# Mutating an antibody Fv against an RT0821/Lpp0805 family surface protein

The target is an RT0821/Lpp0805 family surface protein from Xanthomonadales.

Target sequence: MGNHVYKKHAKSEYEKDAAQRALNQGASGQKITWSDPRTNEAGYFVALNTKRMSDGRVCRDFRRGLSVGGESVDETTGTACKKSNGQWDVG

Starting Fv, with heavy (HC) and light (LC) chains each numbered sequentially: VH: QITLKESGPTLVKPTQTLTLTCTFSGFSKSSTKYGDSWIRQPPGKALEWLALIDYESVSFNNPSLKSRLTVTKDTSKNQVVLTMTNMDPVDTATYYCAREDFLGALEYWGQGTLVTVSS VL: DIQMTQSPSSLSTSVGDRVTITCRASQGINFQLAWYQQKPGKAPKLLIYEASRLQSGVASRFSGSGSGTDFTFTISSLQPEDVATYFCQQTYIYPLTFGQGTKLEIK

A model of the two together, with the target as the first chain:
Amino acid sequence: MGNHVYKKHAKSEYEKDAAQRALNQGASGQKITWSDPRTNEAGYFVALNTKRMSDGRVCRDFRRGLSVGGESVDETTGTACKKSNGQWDVG
Amino acid sequence: QITLKESGPTLVKPTQTLTLTCTFSGFSKSSTKYGDSWIRQPPGKALEWLALIDYESVSFNNPSLKSRLTVTKDTSKNQVVLTMTNMDPVDTATYYCAREDFLGALEYWGQGTLVTVSS
Amino acid sequence: DIQMTQSPSSLSTSVGDRVTITCRASQGINFQLAWYQQKPGKAPKLLIYEASRLQSGVASRFSGSGSGTDFTFTISSLQPEDVATYFCQQTYIYPLTFGQGTKLEIK
């Protein structure tokens, strides 16, 4: 029972890793996927337009998708900005 | 019945532009979250992925082919079109269109069309 | 780009034998790997996706396993209709890339 809660956080780690790599790639439009066979969840990130904000931050538009049991349950767009530590704040 | 069919010329000369059309039929309208890819296979060699266009018409080309590729989509005709410029004999291959599942596995394939590039 | 290396390049074995084909990715791809069967003159057919999930309508003698960089495709008991070339493909990052194929024949 308790192990499943910890493994759900590990699924978030697969998604988090995919997001950082998609945003760090450099080429617009690269799709990166992830999956967790334990939970039957999977997803992707696609990095899109990169823009420099007036305050100097580098931000990047993205699209993300989530599927459960092979069925798409969420597909959204957003914007992530690079933090001072080099990681992207996806929200 | 779900089908994909490639159409276009089977013989082109070096330097010419190749245009291939993939026509999709038999897919449910409720299944709209997919991407369509072009793949080629030179005789006796490995498959090479060329390009994707997704359900919102965002395209991704294989960087190894630089700006030679253009993929467009006409949803009213259920068609995806590949344009490949400056053809060379090394581009001789069977060209396939395929529909990706949500995560990039190529679930449905056309029969393929052999394109020969020769003077 | 992620390179996919298959082993062996070709394999000749007997009906009923267990067949094993391996695929190695040049970097970690989690579970994002598919296996295809291609018969001469035909388009590839998807057998396995997400490393181990059997595509609908595919015989249960086909299976896959692995994660990260090392993946295995298995036919538990080879049948005459399984003569084909088999390809792995990573679905982790674009451009999608394929292994060079393993040609399977019957002795």

Every structure and binding outcome here comes from computation, and none has been measured.

## 1. HC F60D and HC L103K

Think of HC F60D with L103K as a large downgrade to predicted binding. In the parent, HC Leu103 rests against target Ala42 and Gly43, while HC Phe60 grazes target Gln30. The variant cannot be placed reliably on the target. Burying lysine against such small, uncharged residues is plausibly costly, but the new aspartate could share the blame.

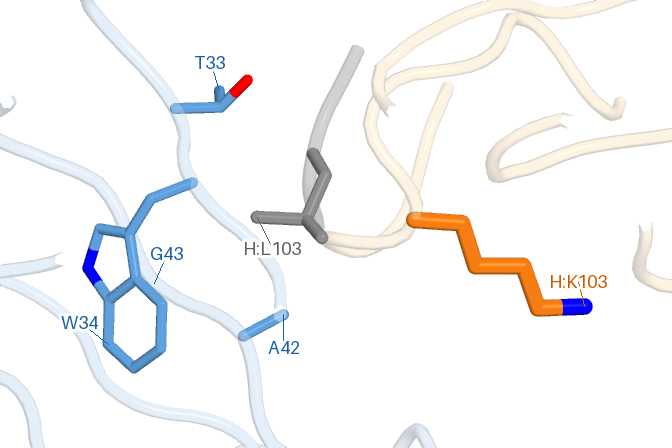
HC L103K overlaid on the parent's pose near target Thr33, Trp34, Ala42 and Gly43, with the old side chain gray, the new one orange and target residues blue. The close-ups each come from a single predicted structure, whose polar contacts are dashed; the text follows the consensus of the predictions, so the two can differ.

## 2. HC L103F and LC R53L

Taken together, HC L103F and LC R53L are predicted to bind far less tightly than the parent. No dependable pose emerges. Phenylalanine stays hydrophobic but may be too bulky beside target Ala42 and Gly43, and leucine cannot reproduce the hydrogen bond from LC Arg53 to target Asn40.

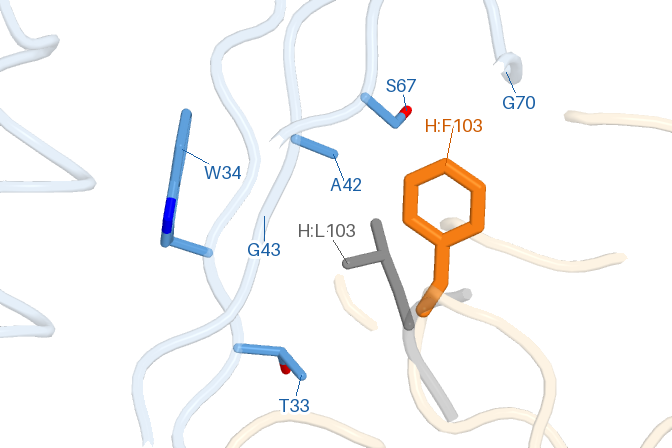
HC L103F with target Thr33, Trp34, Ala42, Gly43, Ser67 and Gly70.

## 3. LC N30K and LC T91Q

With LC N30K and T91Q, the Fv is expected to bind less readily. The parent's LC Asn30 lies against target Tyr14, and LC Thr91 only brushes target Thr33. Both replacements are longer and might fit poorly, though the variant's pose is too uncertain to tell.

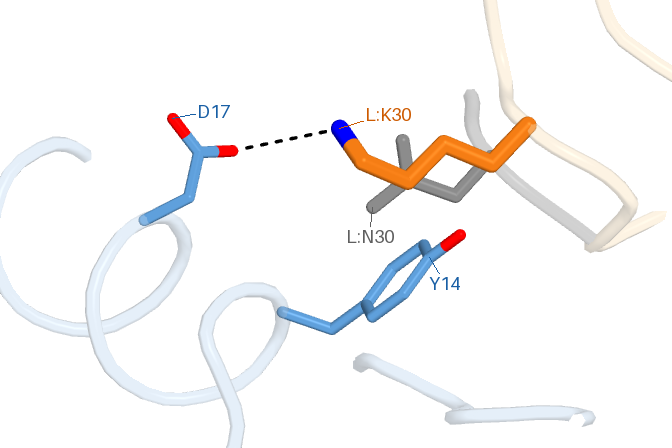
LC N30K beside target Tyr14 and Asp17.

## 4. HC D36I and LC T91H

Think of HC D36I with LC T91H as a predicted upgrade, and as the new parent. Where threonine hardly reached target Thr33, LC His91 hydrogen-bonds to it through its own backbone. Other contacts appear too: HC Phe102 meets target Gly43, LC Tyr92 meets target Ile32, and LC Gln27 hydrogen-bonds to target Arg21.

HC position 36 has no stable target contact before or after. Either mutation may help by settling the binding loops, and their effects cannot be separated.

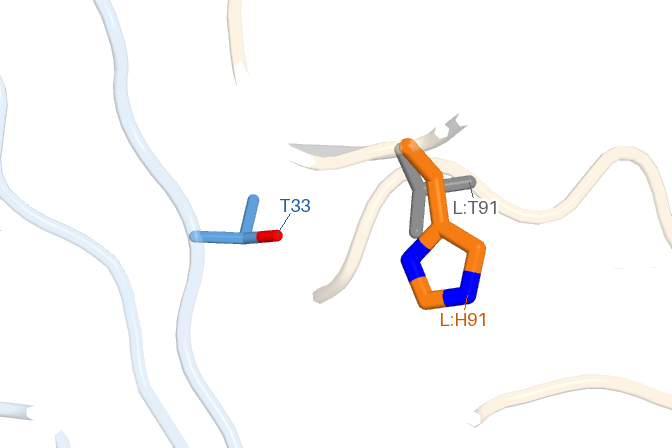
LC T91H beside target Thr33.

## 5. HC Y34F and HC E56D

As modelled, the HC Y34F and E56D variant may well bind less tightly than the parent. HC Glu56 leans on target Arg63 but sits near the like-charged target Glu75, whereas the shorter aspartate forms a salt bridge with Arg63. That looks favorable, and HC position 34 makes no lasting contact either way, so the local contacts don't explain the drop. Farther off, LC Glu50 loses its hydrogen bond to target Ser35.

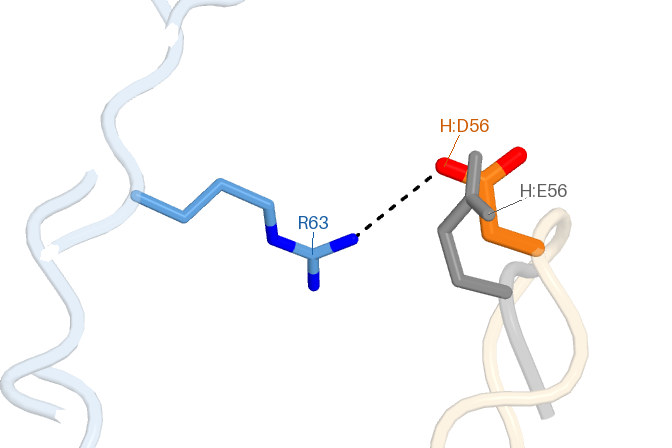
HC E56D beside target Arg63.

## 6. LC G28Q and LC Y92D

With LC G28Q and Y92D, the Fv is predicted to bind about as before, so the parent stays. LC Tyr92 hydrogen-bonds to target Asp17 and Arg21 and packs against Arg21 and Ile32. Aspartate trades these for a salt bridge to Arg21, keeping the backbone pairing with target Thr33. LC Gln27 loses its bond to Arg21, and LC position 28 remains out of steady contact. The gains and losses may simply cancel.

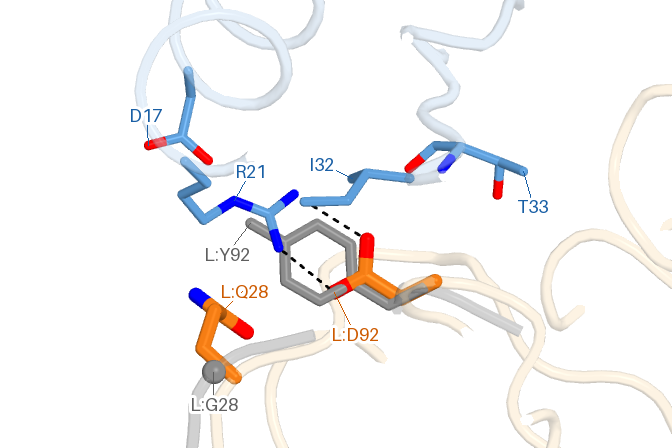
LC Y92D and G28Q with target Asp17, Arg21, Ile32 and Thr33.

## 7. LC F31I and LC Q32F

Count LC F31I with Q32F as a large downgrade to computed binding. LC Phe31 covers target Tyr14 and Pro37, while isoleucine merely skims target Ser35. LC Gln32 hydrogen-bonds to target Thr33 and Ser35. Phenylalanine packs along that strand and against target Ala42, but its ring cannot make those bonds.

The pose also shifts, and HC Phe60, Phe102 and Leu103 each lose a contact, although Leu103 gains target Tyr44. Light-chain changes thus appear to disturb the heavy chain's fit as well.

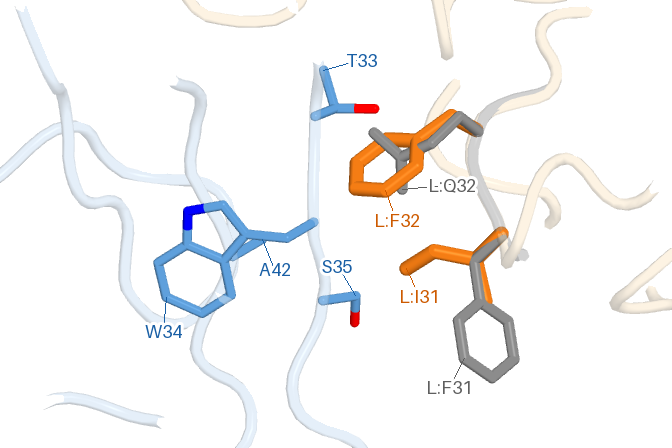
LC Q32F and F31I near target Thr33, Trp34, Ser35 and Ala42, with the parent overlaid on the new pose.

## 8. LC Q32F and LC Y92N

Taken as a pair, LC Q32F and Y92N are predicted to bind far less tightly than the parent. There is no trustworthy pose to inspect. The pair removes both the amide that bonds to target Thr33 and Ser35 and the ring that covers target Arg21 and Ile32. Q32F now features in two large drops, which makes it a suspect without isolating it.

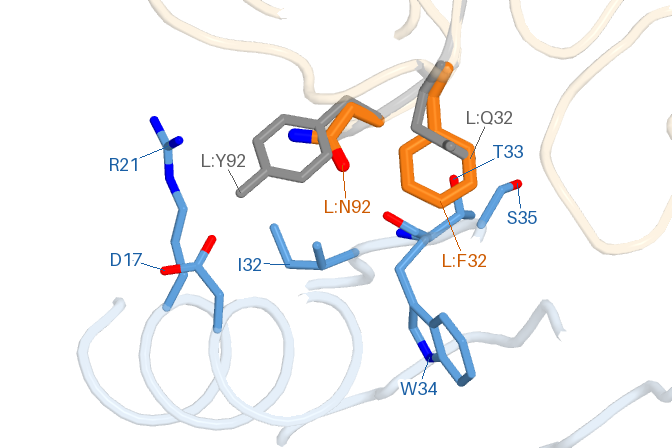
LC Y92N and Q32F overlaid on the parent's pose, with target Asp17, Arg21 and Ile32 through Ser35.

## 9. LC Q32L and LC Y92Q

With LC Q32L and Y92Q, predicted binding is about unchanged, and the parent is kept. LC Leu32 gives up glutamine's hydrogen bonds but still sits against target Thr33 and Trp34. LC Gln92 loses the ring's packing and the bond to target Asp17, yet still bonds to target Arg21 and adds a bond to the Thr33 backbone. The LC Gln32 hydrogen bonds therefore seem dispensable in this pairing, suggesting that phenylalanine's size or shape mattered earlier.

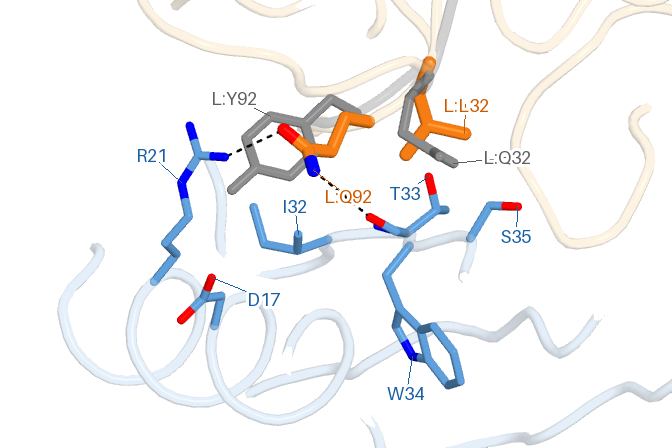
LC Y92Q and Q32L with target Asp17, Arg21 and Ile32 through Ser35.

## 10. HC V58I and LC R53K

Think of HC V58I with LC R53K as an upgrade to modelled binding, with both carried forward. HC position 58 grazes target Arg63 before and after. LC Lys53 only just reaches target Asn40, to which arginine made a hydrogen bond. Both swaps preserve the side chain's character, and the contacts don't account for the gain.

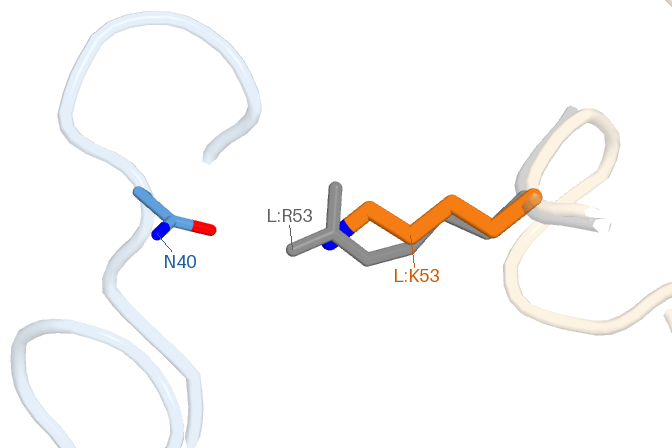
LC R53K beside target Asn40.

## 11. HC F60L and LC K53T

The HC F60L and LC K53T variant is expected to bind far less tightly than the parent. By now HC Phe60 lies against target Gly29, Lys31 and Val46, a spread that leucine may cover poorly. Threonine at LC position 53 is uncharged and probably too short to reach target Asn40. Without a reliable pose, both explanations are tentative.

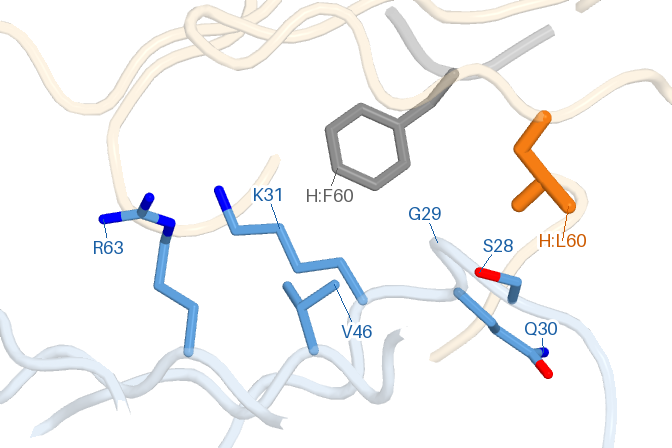
HC F60L with target Ser28 through Lys31, Val46 and Arg63.

## 12. HC E56R and LC Y92W

With HC E56R and LC Y92W, the Fv is predicted to bind much less readily, and its placement becomes uncertain. HC Glu56 lies against target Arg63, so arginine there may be repelled. Tryptophan may also overfill the space that LC Tyr92 occupies by target Arg21 and Ile32.

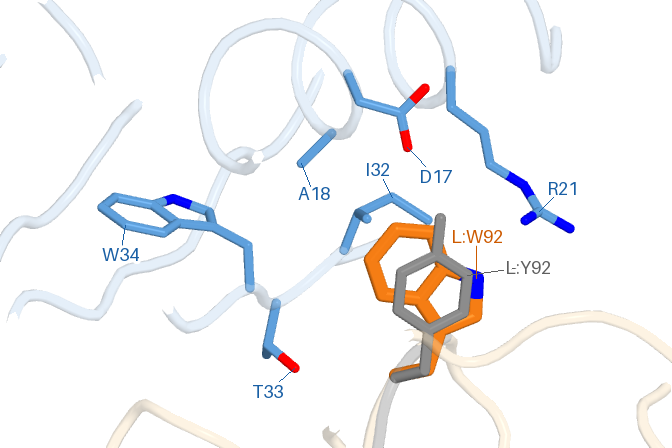
LC Y92W with target Asp17, Ala18, Arg21 and Ile32 through Trp34.

## 13. LC Y92F and LC L96Y

Count LC Y92F with L96Y as a predicted upgrade, making this the new parent. LC Phe92 loses tyrosine's hydrogen bond to target Arg21 but retains the packing against Arg21 and Ile32 and the backbone pairing with Thr33, so the hydroxyl looks unnecessary. LC Tyr96 lightly touches target Lys31 and Thr33, where leucine had no steady contact.

HC Phe60 and LC Tyr94 gain packing against target Gln30, and HC Tyr55 exchanges a hydrogen bond to target Tyr44 for packing against Arg63. Meanwhile HC Glu56 eases off Arg63 and Phe60 leaves target Val46. Either mutation could drive this rearrangement.

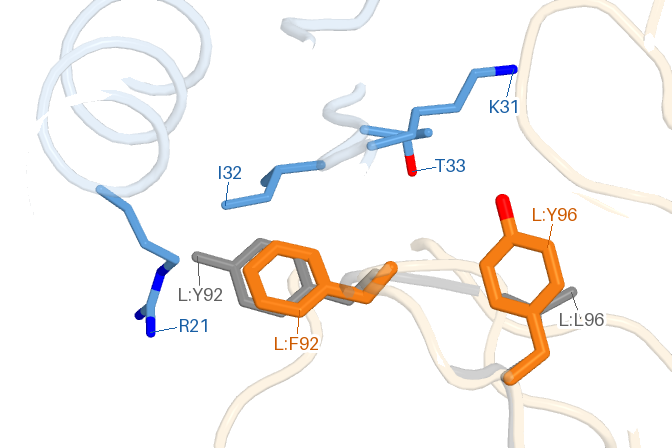
LC Y92F and L96Y with target Arg21, Lys31, Ile32 and Thr33.

## 14. LC Q32L and LC F92N

Going by the prediction, the LC Q32L and F92N variant may well bind less tightly than the parent. Leucine again packs along the target strand without hydrogen-bonding to Thr33 or Ser35. LC Asn92 adds bonds to Thr33 but abandons target Arg21 and Ile32, and LC Tyr94 loses its backbone pairing with target Lys31. The tolerated aspartate and glutamine at LC position 92 both engaged Arg21, so losing that contact may matter.

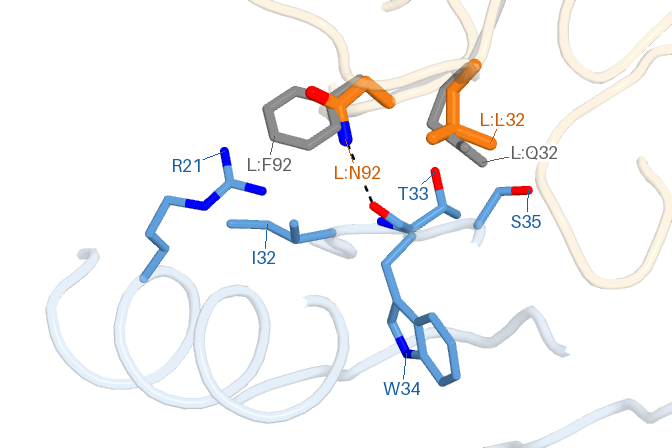
LC Q32L and F92N with target Arg21 and Ile32 through Ser35.

## 15. LC K53N and LC Y94L

With LC K53N and Y94L, the Fv is expected to bind less readily. In this parent LC Lys53 hydrogen-bonds to target Asn40, a contact the shorter asparagine lacks. LC Leu94 still rests on target Lys31 and bonds to Gln30, but loses tyrosine's packing against Gln30 and the backbone pairing with Lys31. HC Phe102 also loses its backbone bond to Lys31. Contacts regained by HC Tyr55, Glu56 and Phe60 apparently don't compensate.

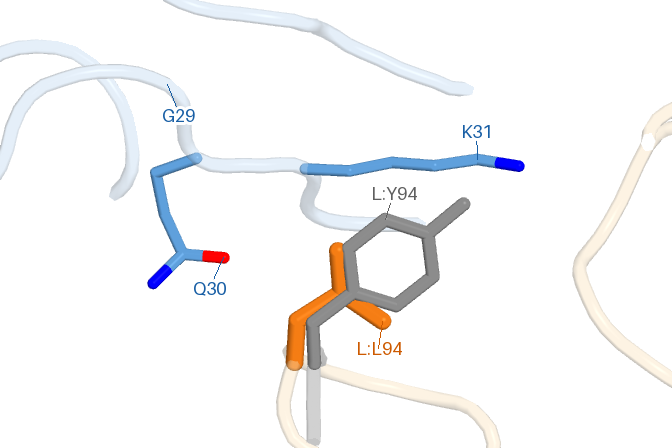
LC Y94L with target Gly29, Gln30 and Lys31.

## 16. HC E56D and LC H91F

Think of HC E56D with LC H91F as a large downgrade to predicted binding. HC position 56 still grazes target Arg63, and LC position 91 keeps its backbone bond to target Thr33. LC Phe31 does lose target Tyr14, but the contacts hardly explain so large a drop. Both variants carrying E56D fare worse, so H91F cannot be blamed alone.

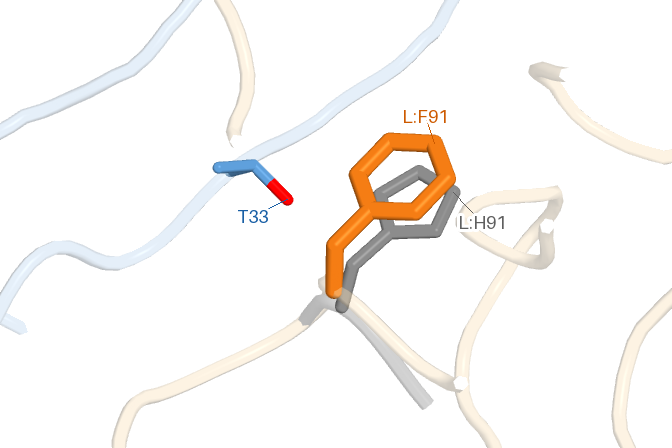
LC H91F beside target Thr33.

## The final design and what the predictions favor

Variant 13 is the best overall and is predicted to bind far better than the start. It carries HC D36I and V58I, plus LC R53K, T91H, Y92F and L96Y.

Final sequences: VH: QITLKESGPTLVKPTQTLTLTCTFSGFSKSSTKYGISWIRQPPGKALEWLALIDYESISFNNPSLKSRLTVTKDTSKNQVVLTMTNMDPVDTATYYCAREDFLGALEYWGQGTLVTVSS VL: DIQMTQSPSSLSTSVGDRVTITCRASQGINFQLAWYQQKPGKAPKLLIYEASKLQSGVASRFSGSGSGTDFTFTISSLQPEDVATYFCQQHFIYPYTFGQGTKLEIK

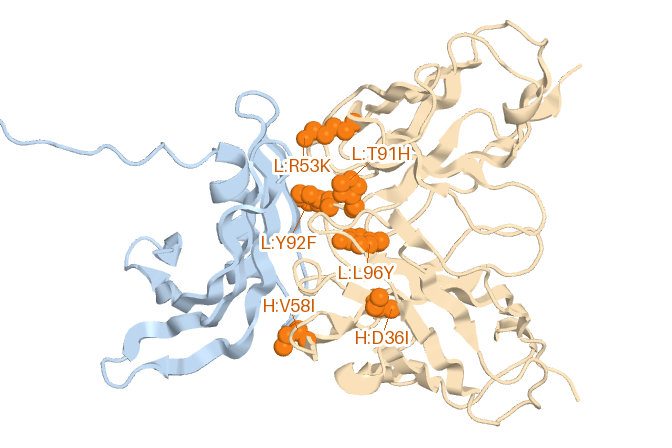
The final complex, with the target pale blue, the binder pale orange and side chains that differ from the start as orange spheres.

The predictions favor a light chain that follows the target from Gln30 to Ser35. LC His91, Phe92 and Tyr94 hydrogen-bond to this stretch through their backbones, while LC Gln32 and Glu50 add polar contacts. The best design has rings at LC position 92 for target Arg21 and Ile32, at 94 for Gln30 and Lys31, and at 31 for Tyr14 and Pro37. Polar residues that engage Arg21 are also tolerated at 92. A long, basic side chain is favored at LC position 53, facing target Asn40.

On the heavy chain, the favored design sets Phe102 against target Gly43, Tyr44 and Gly65 through Ser67, Leu103 against Ala42 and Gly43, Phe60 against Gly29 and Gln30, and Ile58 against Leu48. HC Asp54 and Glu100 form salt bridges with target Arg63 and Lys31 respectively, though like Phe102 they are never varied.

The predictions disfavor variants with lysine or phenylalanine at HC 103, arginine or aspartate at HC 56, phenylalanine at LC 32 or 91, tryptophan or asparagine at LC 92, or no ring at HC 60, LC 31 or LC 94. Every variant changes two residues, so each warning rests on a pair of mutations.